# Editing a minibinder against a peptidase M15A C-terminal domain-containing protein

Our target is a peptidase M15A C-terminal domain-containing protein.

Target sequence: MTIKSYYLLTDSRKQLSKNFIVNEFACHDGTLTVKIDSDLVTYLQKIRDYFGKPIIITSAYRTVVYNRKINGATYSKHTTGQAADFYIKGVNLLLVAQYAEKLGILGIGYYPTDKFVHIDTRKYKSYWKHLNRKNNEVYSFND

Starting binder: MKKFKLTPEEERELREKIKELPPDIDLDEAFRPGRDLEIFGPVKERLRERYGEKFTSENLKNLVKRLRQ

Modelled complex:
């Protein structure tokens, strides 16, 4: 885990990996500083390579203030730069969650209604399926 | 009848981590799936290794509630 800070006025188009640049991880509140865990980028790049289609990140880094404003979880991994919510157009979301598990990702949230997958670089396994505004614990997506 | 047994070391470790909790913490919110209090991660992992999917965050919450009394 290596969390780095980036500045959008200088780093916006800086390449973090083959298919990911800093700007894709920016907080949606206009904040110019972006925190990004390099392990998160490595996982996203592996997922991108496996499915062969662009990943559309809908939310990644969030400031604490912004996270609270959108009713995000206290101590969300988004606020440390360790999380991304994303989808891949034309790819079944459950398959994305299943592959993330096979990669050894320990934080995985499956949001079939909201149509995204959440991944994060937490240290201890926590998987969930979000339905009816509730997180339901999941042991494995690959049973 | 208690489904999930702790070793003496596991119980001691949980009691130590419980002391780190604010006294007014909302345990139902703290143990919500996806929330995942990292201080309990090691014991949760060992219990899930032993009991598989039968051991849930709800079970861990109940153990913490019992030991905190």
């Amino acid at each position: 885990m290596t969390i780095k800070s980036y500045y959008l006025l200088t780093d916006s188009r800086k390449q973090l990996s083959k298919n990911f640049i800093v700007n894709e991880f920016a907080c949606h509140d206009g904040t110019l500083t972006v925190k990004i865990d390099s392990d998160l980028v490595t996982y996203l790049q592996k997922i991108r390579d496996y499915f062969g289609k662009p990943i559309i990140i809908t939310s990644a880094y969030r400031t604490v203030v912004y996270n609270r404003k959108i009713n995000g979880a206290t101590y969300s991994k988004h606020t440390t730069g360790q999380a991304a919510d994303f989808y891949i157009k034309g790819v079944n979301l459950l398959l994305v969650a299943q592959y993330a598990e096979k990669l050894g990702i320990l934080g995985i949230g499956y949001y079939p209604t909201d149509k995204f997958v959440h991944i994060d670089t937490r240290k201890y396994k926590s998987y969930w399926k979000h339905l009816n505004r509730k997180n339901n614990e999941v042991y494995s997506f690959n049973d | 009848m208690k489904k999930f047994k702790l070793t003496p070391e596991e119980e001691r470790e949980l009691r130590e981590k419980i002391k780190e909790l604010p006294p007014d913490i909302d345990l139902d919110e703290a143990f919500r799936p996806g929330r995942d209090l990292e201080i309990f991660g090691p014991v949760k992992e060992r219990l899930r290794e032993r009991y598989g999917e039968k051991f849930t965050s709800e079970n861990l919450k109940n153990l913490v509630k019992r030991l905190r009394q």

None of these binders has been made or tested, so every structure and binding effect we discuss is a prediction.

## The binder's central loop and second helix

We begin with P42F+E45M+S57D. The binder's Pro42 rests on target Tyr124, Glu45 grazes that ring, and Ser57 hydrogen-bonds to target Glu137. With these edits, the binder may well bind far less avidly, the prediction says, so we keep the starting design as our parent sequence. No reliable pose emerges. Aspartate might repel Glu137, or phenylalanine might crowd Tyr124.

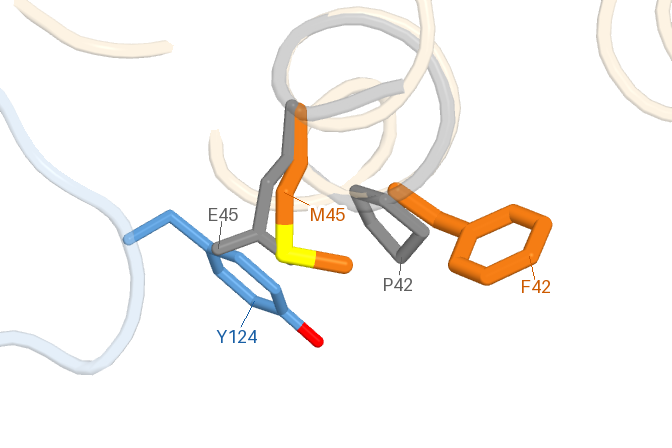
P42F and E45M are overlaid on the parent's pose near target Tyr124, with old side chains gray, new ones orange and target residues blue. These views use one predicted model apiece and draw its polar contacts as dashes; the text counts only contacts that most of the models share.

Next comes G34P+E53K. The binder's Gly34 backbone hydrogen-bonds to target Arg122 and Ser126, while Glu53 lies against target Tyr139, near the negative Asp143. In the calculation, the pair appears to boost binding, and this becomes the parent sequence. Pro34 keeps the Arg122 bond and meets target Ala73 and Trp128; binder Pro33 also reaches Trp128. Lys53 stays on Tyr139. Proline may stiffen the loop and lysine may relieve charge repulsion, but we cannot divide the credit.

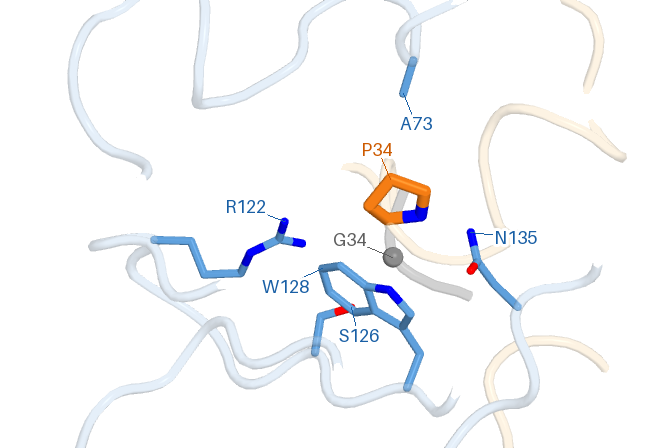
G34P is shown with target Ala73, Arg122, Ser126, Trp128 and Asn135.

Now take P33D+P34I+K53L. Both binder prolines touch target Trp128, Pro33 also touches Glu137, and Lys53 leans on target Tyr139. The predicted binding outlook is strongly negative, and the parent sequence stays. The binder cannot be placed with confidence. Losing both prolines could loosen the loop, and Asp33 would bring negative charge toward Glu137.

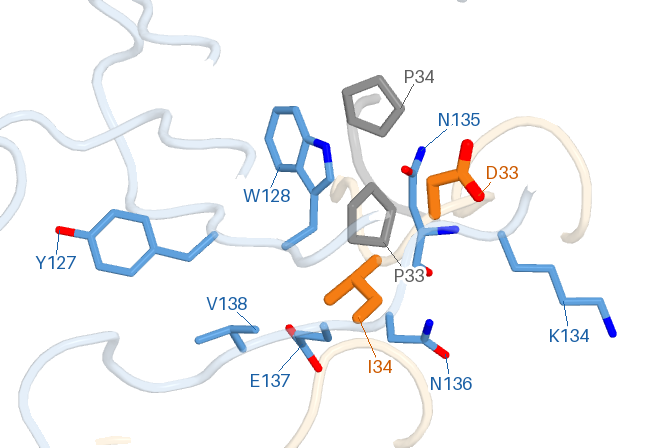
P34I and P33D are overlaid on the parent's pose near target Trp128, Asn135 and Glu137.

Our next step is E29R+P33K+P42D. Binder Glu29 only brushes target Thr74, whereas Pro33 and Pro42 sit against target Trp128 and Tyr124, respectively. With these edits, we expect far less avid binding and set them aside. There is no dependable pose, but charged side chains plausibly make poor substitutes for compact rings on aromatic surfaces.

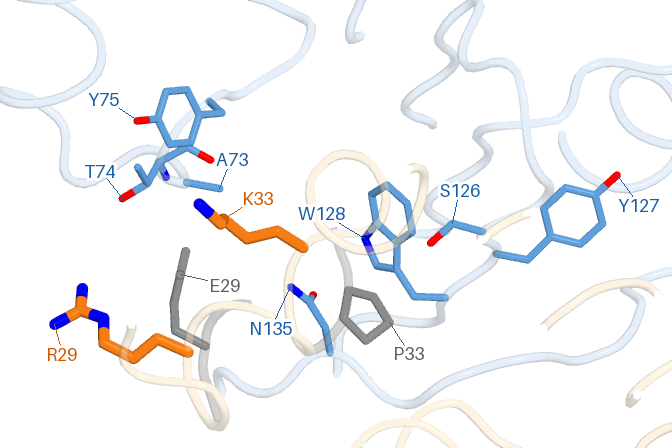
P33K and E29R are overlaid on the parent's pose near target Thr74, Tyr75 and Trp128.

What about E29D+G41A+K53P? Binder Glu29 and Gly41 skim target Thr74 and Tyr124, respectively, and Lys53 contacts target Tyr139. As modelled, the combination appears to compromise binding severely, so we drop it. Ala41 and binder Glu45 now touch Tyr124 and Pro53 retains Tyr139, but binder Glu38 loses a hydrogen bond to the target's Lys123 backbone. Perhaps the added methyl nudges the helix, or proline strains its loop.

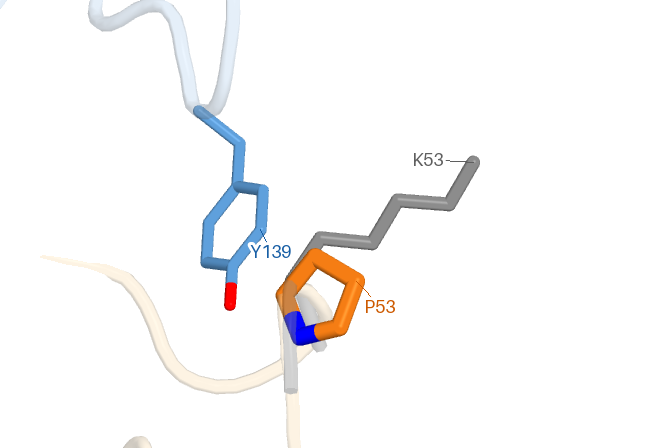
K53P is shown beside target Tyr139.

Consider D36K+G52A. Binder Asp36 hydrogen-bonds to target Ser126 but sits near the like-charged Glu137; Gly52 hardly reaches target Tyr139. The computed outlook for binding is very poor, and the parent sequence stands. No convincing pose remains. Reversing the charge might ease repulsion, but lysine is much longer and its side chain cannot accept a hydrogen bond.

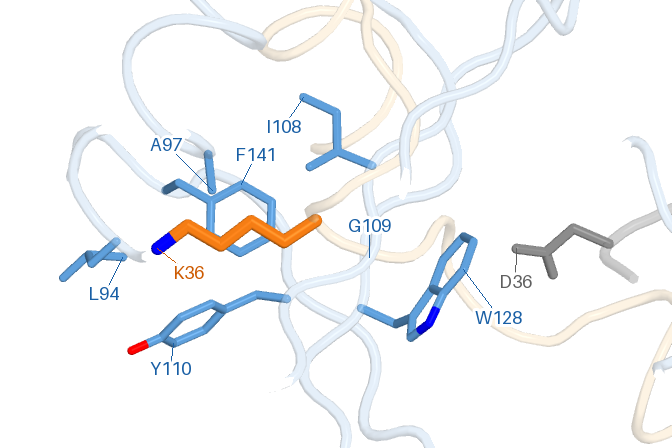
D36K is overlaid on the parent's pose with target residues including Ile108, Tyr110 and Trp128.

## The charged contacts around the central loop

We turn to E38I+P42A+K53Y. Binder Glu38 forms a salt bridge with target Lys77 and bonds to the Lys123 backbone; Pro42 and Lys53 cover target Tyr124 and Tyr139. With this set, the binder is predicted to hold on far less avidly, so we discard it. Its placement is uncertain, though isoleucine could supply neither of glutamate's polar contacts.

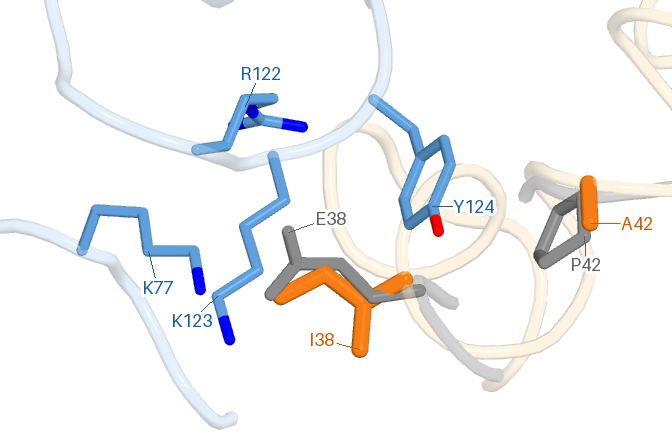
E38I and P42A are overlaid on the parent's pose near target Lys77, Arg122, Lys123 and Tyr124.

In P34E+K44E, we replace a proline touching target Ala73 and Trp128 and a lysine paired with target Glu137. By the calculation, this appears to weaken binding greatly, and neither edit stays. Glu34 keeps the backbone bond to target Arg122 and adds a hydrogen bond to Asn135, but Glu44 makes no lasting contact. The new bond probably cannot offset a looser loop and a charge reversal near Glu137.

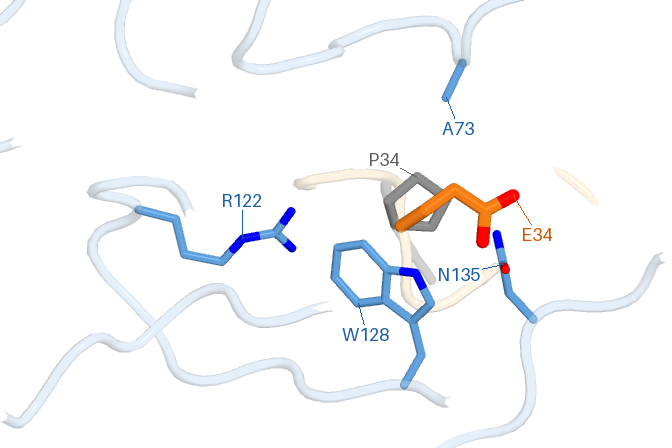
P34E is shown with target Ala73, Arg122, Trp128 and Asn135.

Then we have E29W+P42Q+K44M. Binder Glu29 grazes target Thr74, Pro42 meets target Tyr124, and Lys44 bridges to target Glu137. The binding forecast is sharply negative, so the parent sequence holds. Without a trustworthy pose, we can only suspect the bulk of tryptophan, the lost proline packing or the missing charge.

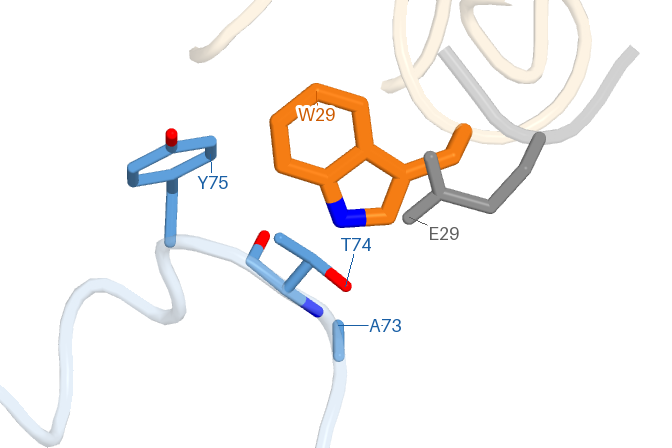
E29W is overlaid on the parent's pose near target Ala73, Thr74 and Tyr75.

The following step is E29Q+P34W+R48W. Binder Glu29 skims target Thr74, Pro34 contacts target Ala73, Arg122 and Trp128, and Arg48 pairs with target Glu137 while touching Tyr139. With these edits, the modelled binder may well bind far less avidly, and we leave them behind. Both tryptophans find surfaces: Trp34 on target Ala73, Trp128 and Asn135, and Trp48 on target Lys125 and Tyr139. Yet the salt bridge and several hydrogen bonds disappear, suggesting that bulk does not repay the lost polar contacts.

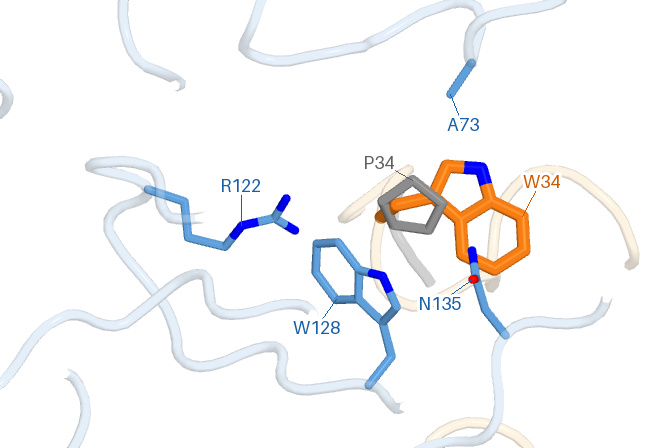
P34W is shown with target Ala73, Arg122, Trp128 and Asn135.

Now look at P34Q+E38W+K44S. Binder Pro34 rests on target Trp128, while Glu38 and Lys44 pair with target Lys77 and Glu137. In the prediction, binding appears badly compromised, and we keep the parent sequence. No clear pose forms, perhaps because the loop gains freedom just as both salt bridges go.

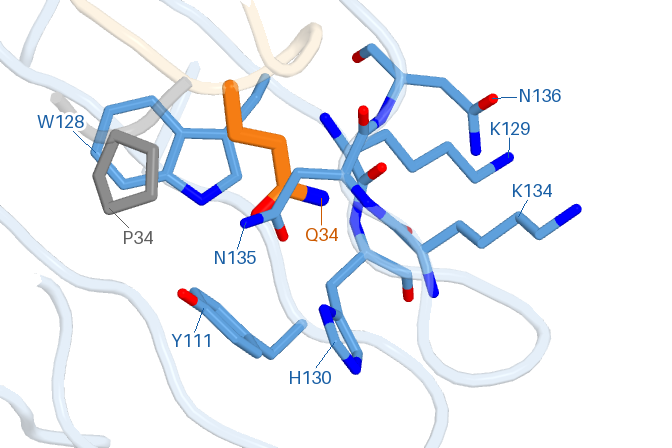
P34Q is overlaid on the parent's pose near target Trp128, His130 and Asn135.

## The loop beside target Tyr75

Next is P33F+R35V+E38M. Binder Pro33 touches target Trp128 and Glu137, Arg35 lies along target Thr74 and Tyr75, and Glu38 pairs with target Lys77. The predicted outlook is much weaker binding, so these edits go no further. The pose is unresolved. Phenylalanine may not fit the proline's space, and methionine offers Lys77 no charge.

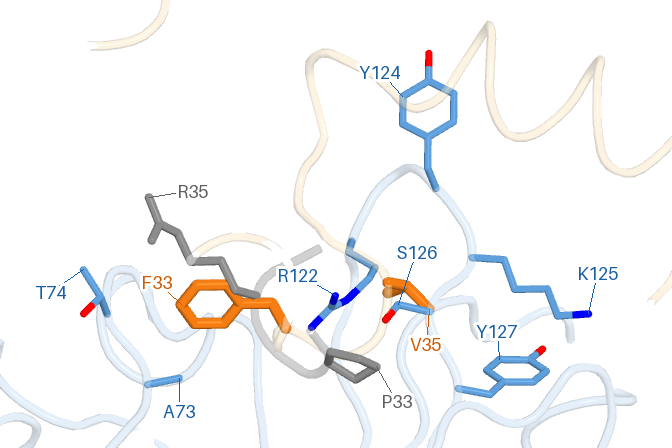
P33F and R35V are overlaid on the parent's pose near target Ala73, Thr74, Arg122 and Ser126.

Take R35I+I39E+K54E. Of these binder residues, only Arg35 steadily touches the target, at Thr74 and Tyr75. With this trio, the binder is expected to bind more avidly, and we have a new parent sequence. Ile35 sits on target Ala73 and Tyr75, and binder Glu38 gains packing against target Arg122 and Lys123. Isoleucine may suit this small nonpolar patch. Glu39 and Glu54 make no steady contact, though their charge could favor a target rich in lysine and arginine.

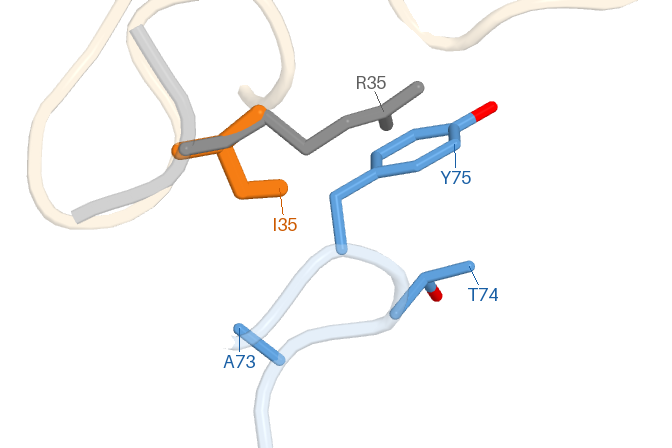
R35I is shown with target Ala73, Thr74 and Tyr75.

## The flanks at target Tyr139 and Tyr124

We move to K53R+L60F+L63F. Binder Lys53 rests on target Tyr139; the two leucines, in the third helix, have no lasting target contact. As computed, the edits appear to boost binding, and all three enter the parent sequence. Arg53 keeps Tyr139 and forms a salt bridge with target Asp143. Binder Arg32 gains a bond to the target's Asn135 backbone, although Lys44 loses its bridge to target Glu137. Arginine's reach is a plausible explanation, but the phenylalanines may also help by repacking the binder.

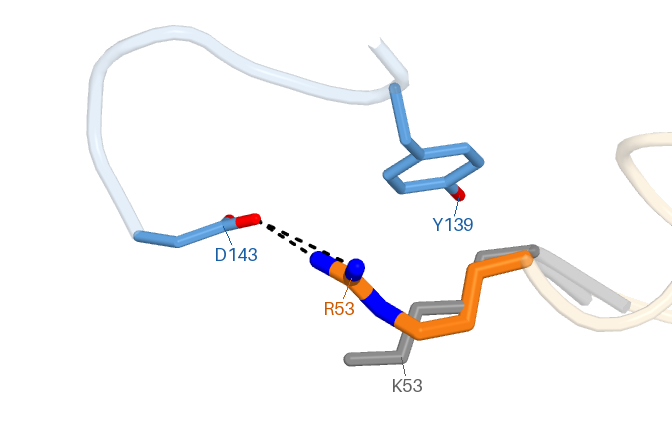
K53R is shown with target Tyr139 and Asp143.

How about E38D+G41D? Binder Glu38 engages target Lys77 and Lys123, and Gly41 just brushes target Tyr124. The modelled binding outlook is strongly negative, and the parent sequence stays. We get no reliable pose. Aspartate at 38 keeps the charge but may fall short of its partners, while at 41 it may crowd the tyrosine.

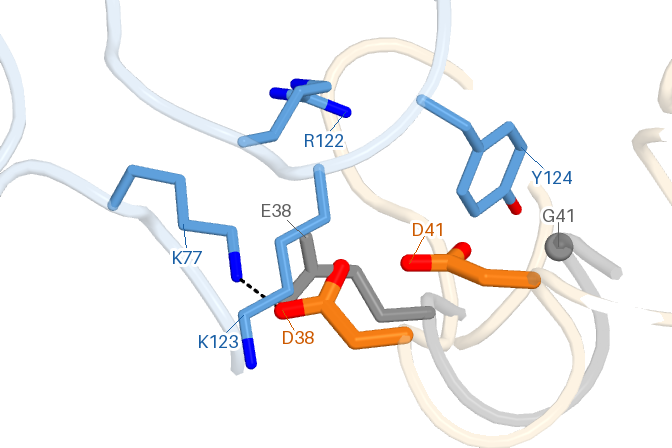
E38D and G41D are shown with target Lys77, Arg122, Lys123 and Tyr124.

In R32S+R48N+R53N, we shorten binder arginines that reach, respectively, the target's Asn135 backbone, Glu137 and Asp143. With these edits, the binder is predicted to bind far less avidly, so we pass them over. Ser32 and Asn48 lose steady contact, and Asn53 keeps only target Tyr139. Short, neutral side chains probably lack the reach and charge this surface favors.

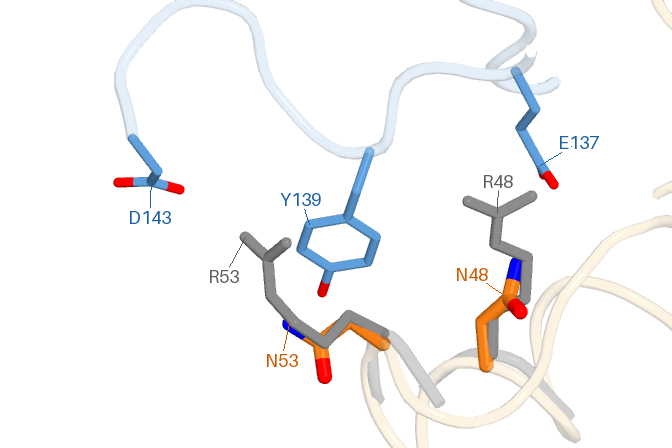
R53N and R48N are shown with target Glu137, Tyr139 and Asp143.

## The whole interface

The best design carries G34P+R35I+I39E+E53R+K54E+L60F+L63F and is predicted to bind far better than the start.

Its sequence: MKKFKLTPEEERELREKIKELPPDIDLDEAFRPPIDLEEFGPVKERLRERYGREFTSENFKNFVKRLRQ

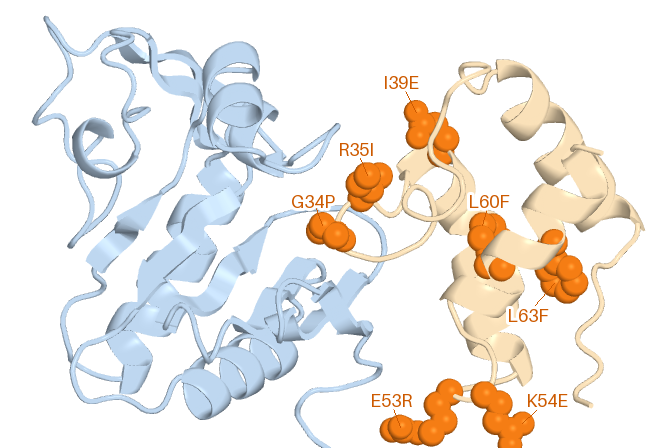
The final complex shows the target in pale blue and the binder in pale orange, with side chains changed from the start as orange spheres.

So what does this target want? Because the edits always come in groups, each preference is an inference.

In the binder's central loop, the predictions favor compact, rigid residues: Pro33 and Pro34 against target Trp128, with a backbone bond from 34 to target Arg122. They favor a short hydrogen-bond acceptor at 36 for target Ser126, and they accommodate isoleucine at 35. Along the second helix, they favor glutamate at 38 for target Lys77 and the Lys123 backbone, then glycine at 41 and proline at 42 beside target Tyr124.

Facing the target's acidic Glu137 and Asp143, they favor long, positive side chains at binder positions 48 and 53, with Ser57 hydrogen-bonding to Glu137. The salt bridge from binder Lys44 seems dispensable in the final design.

The predictions argue against replacing the interface prolines, shortening or neutralizing Glu38, adding negative charge beside the target's acids, and trading polar contacts for sheer bulk.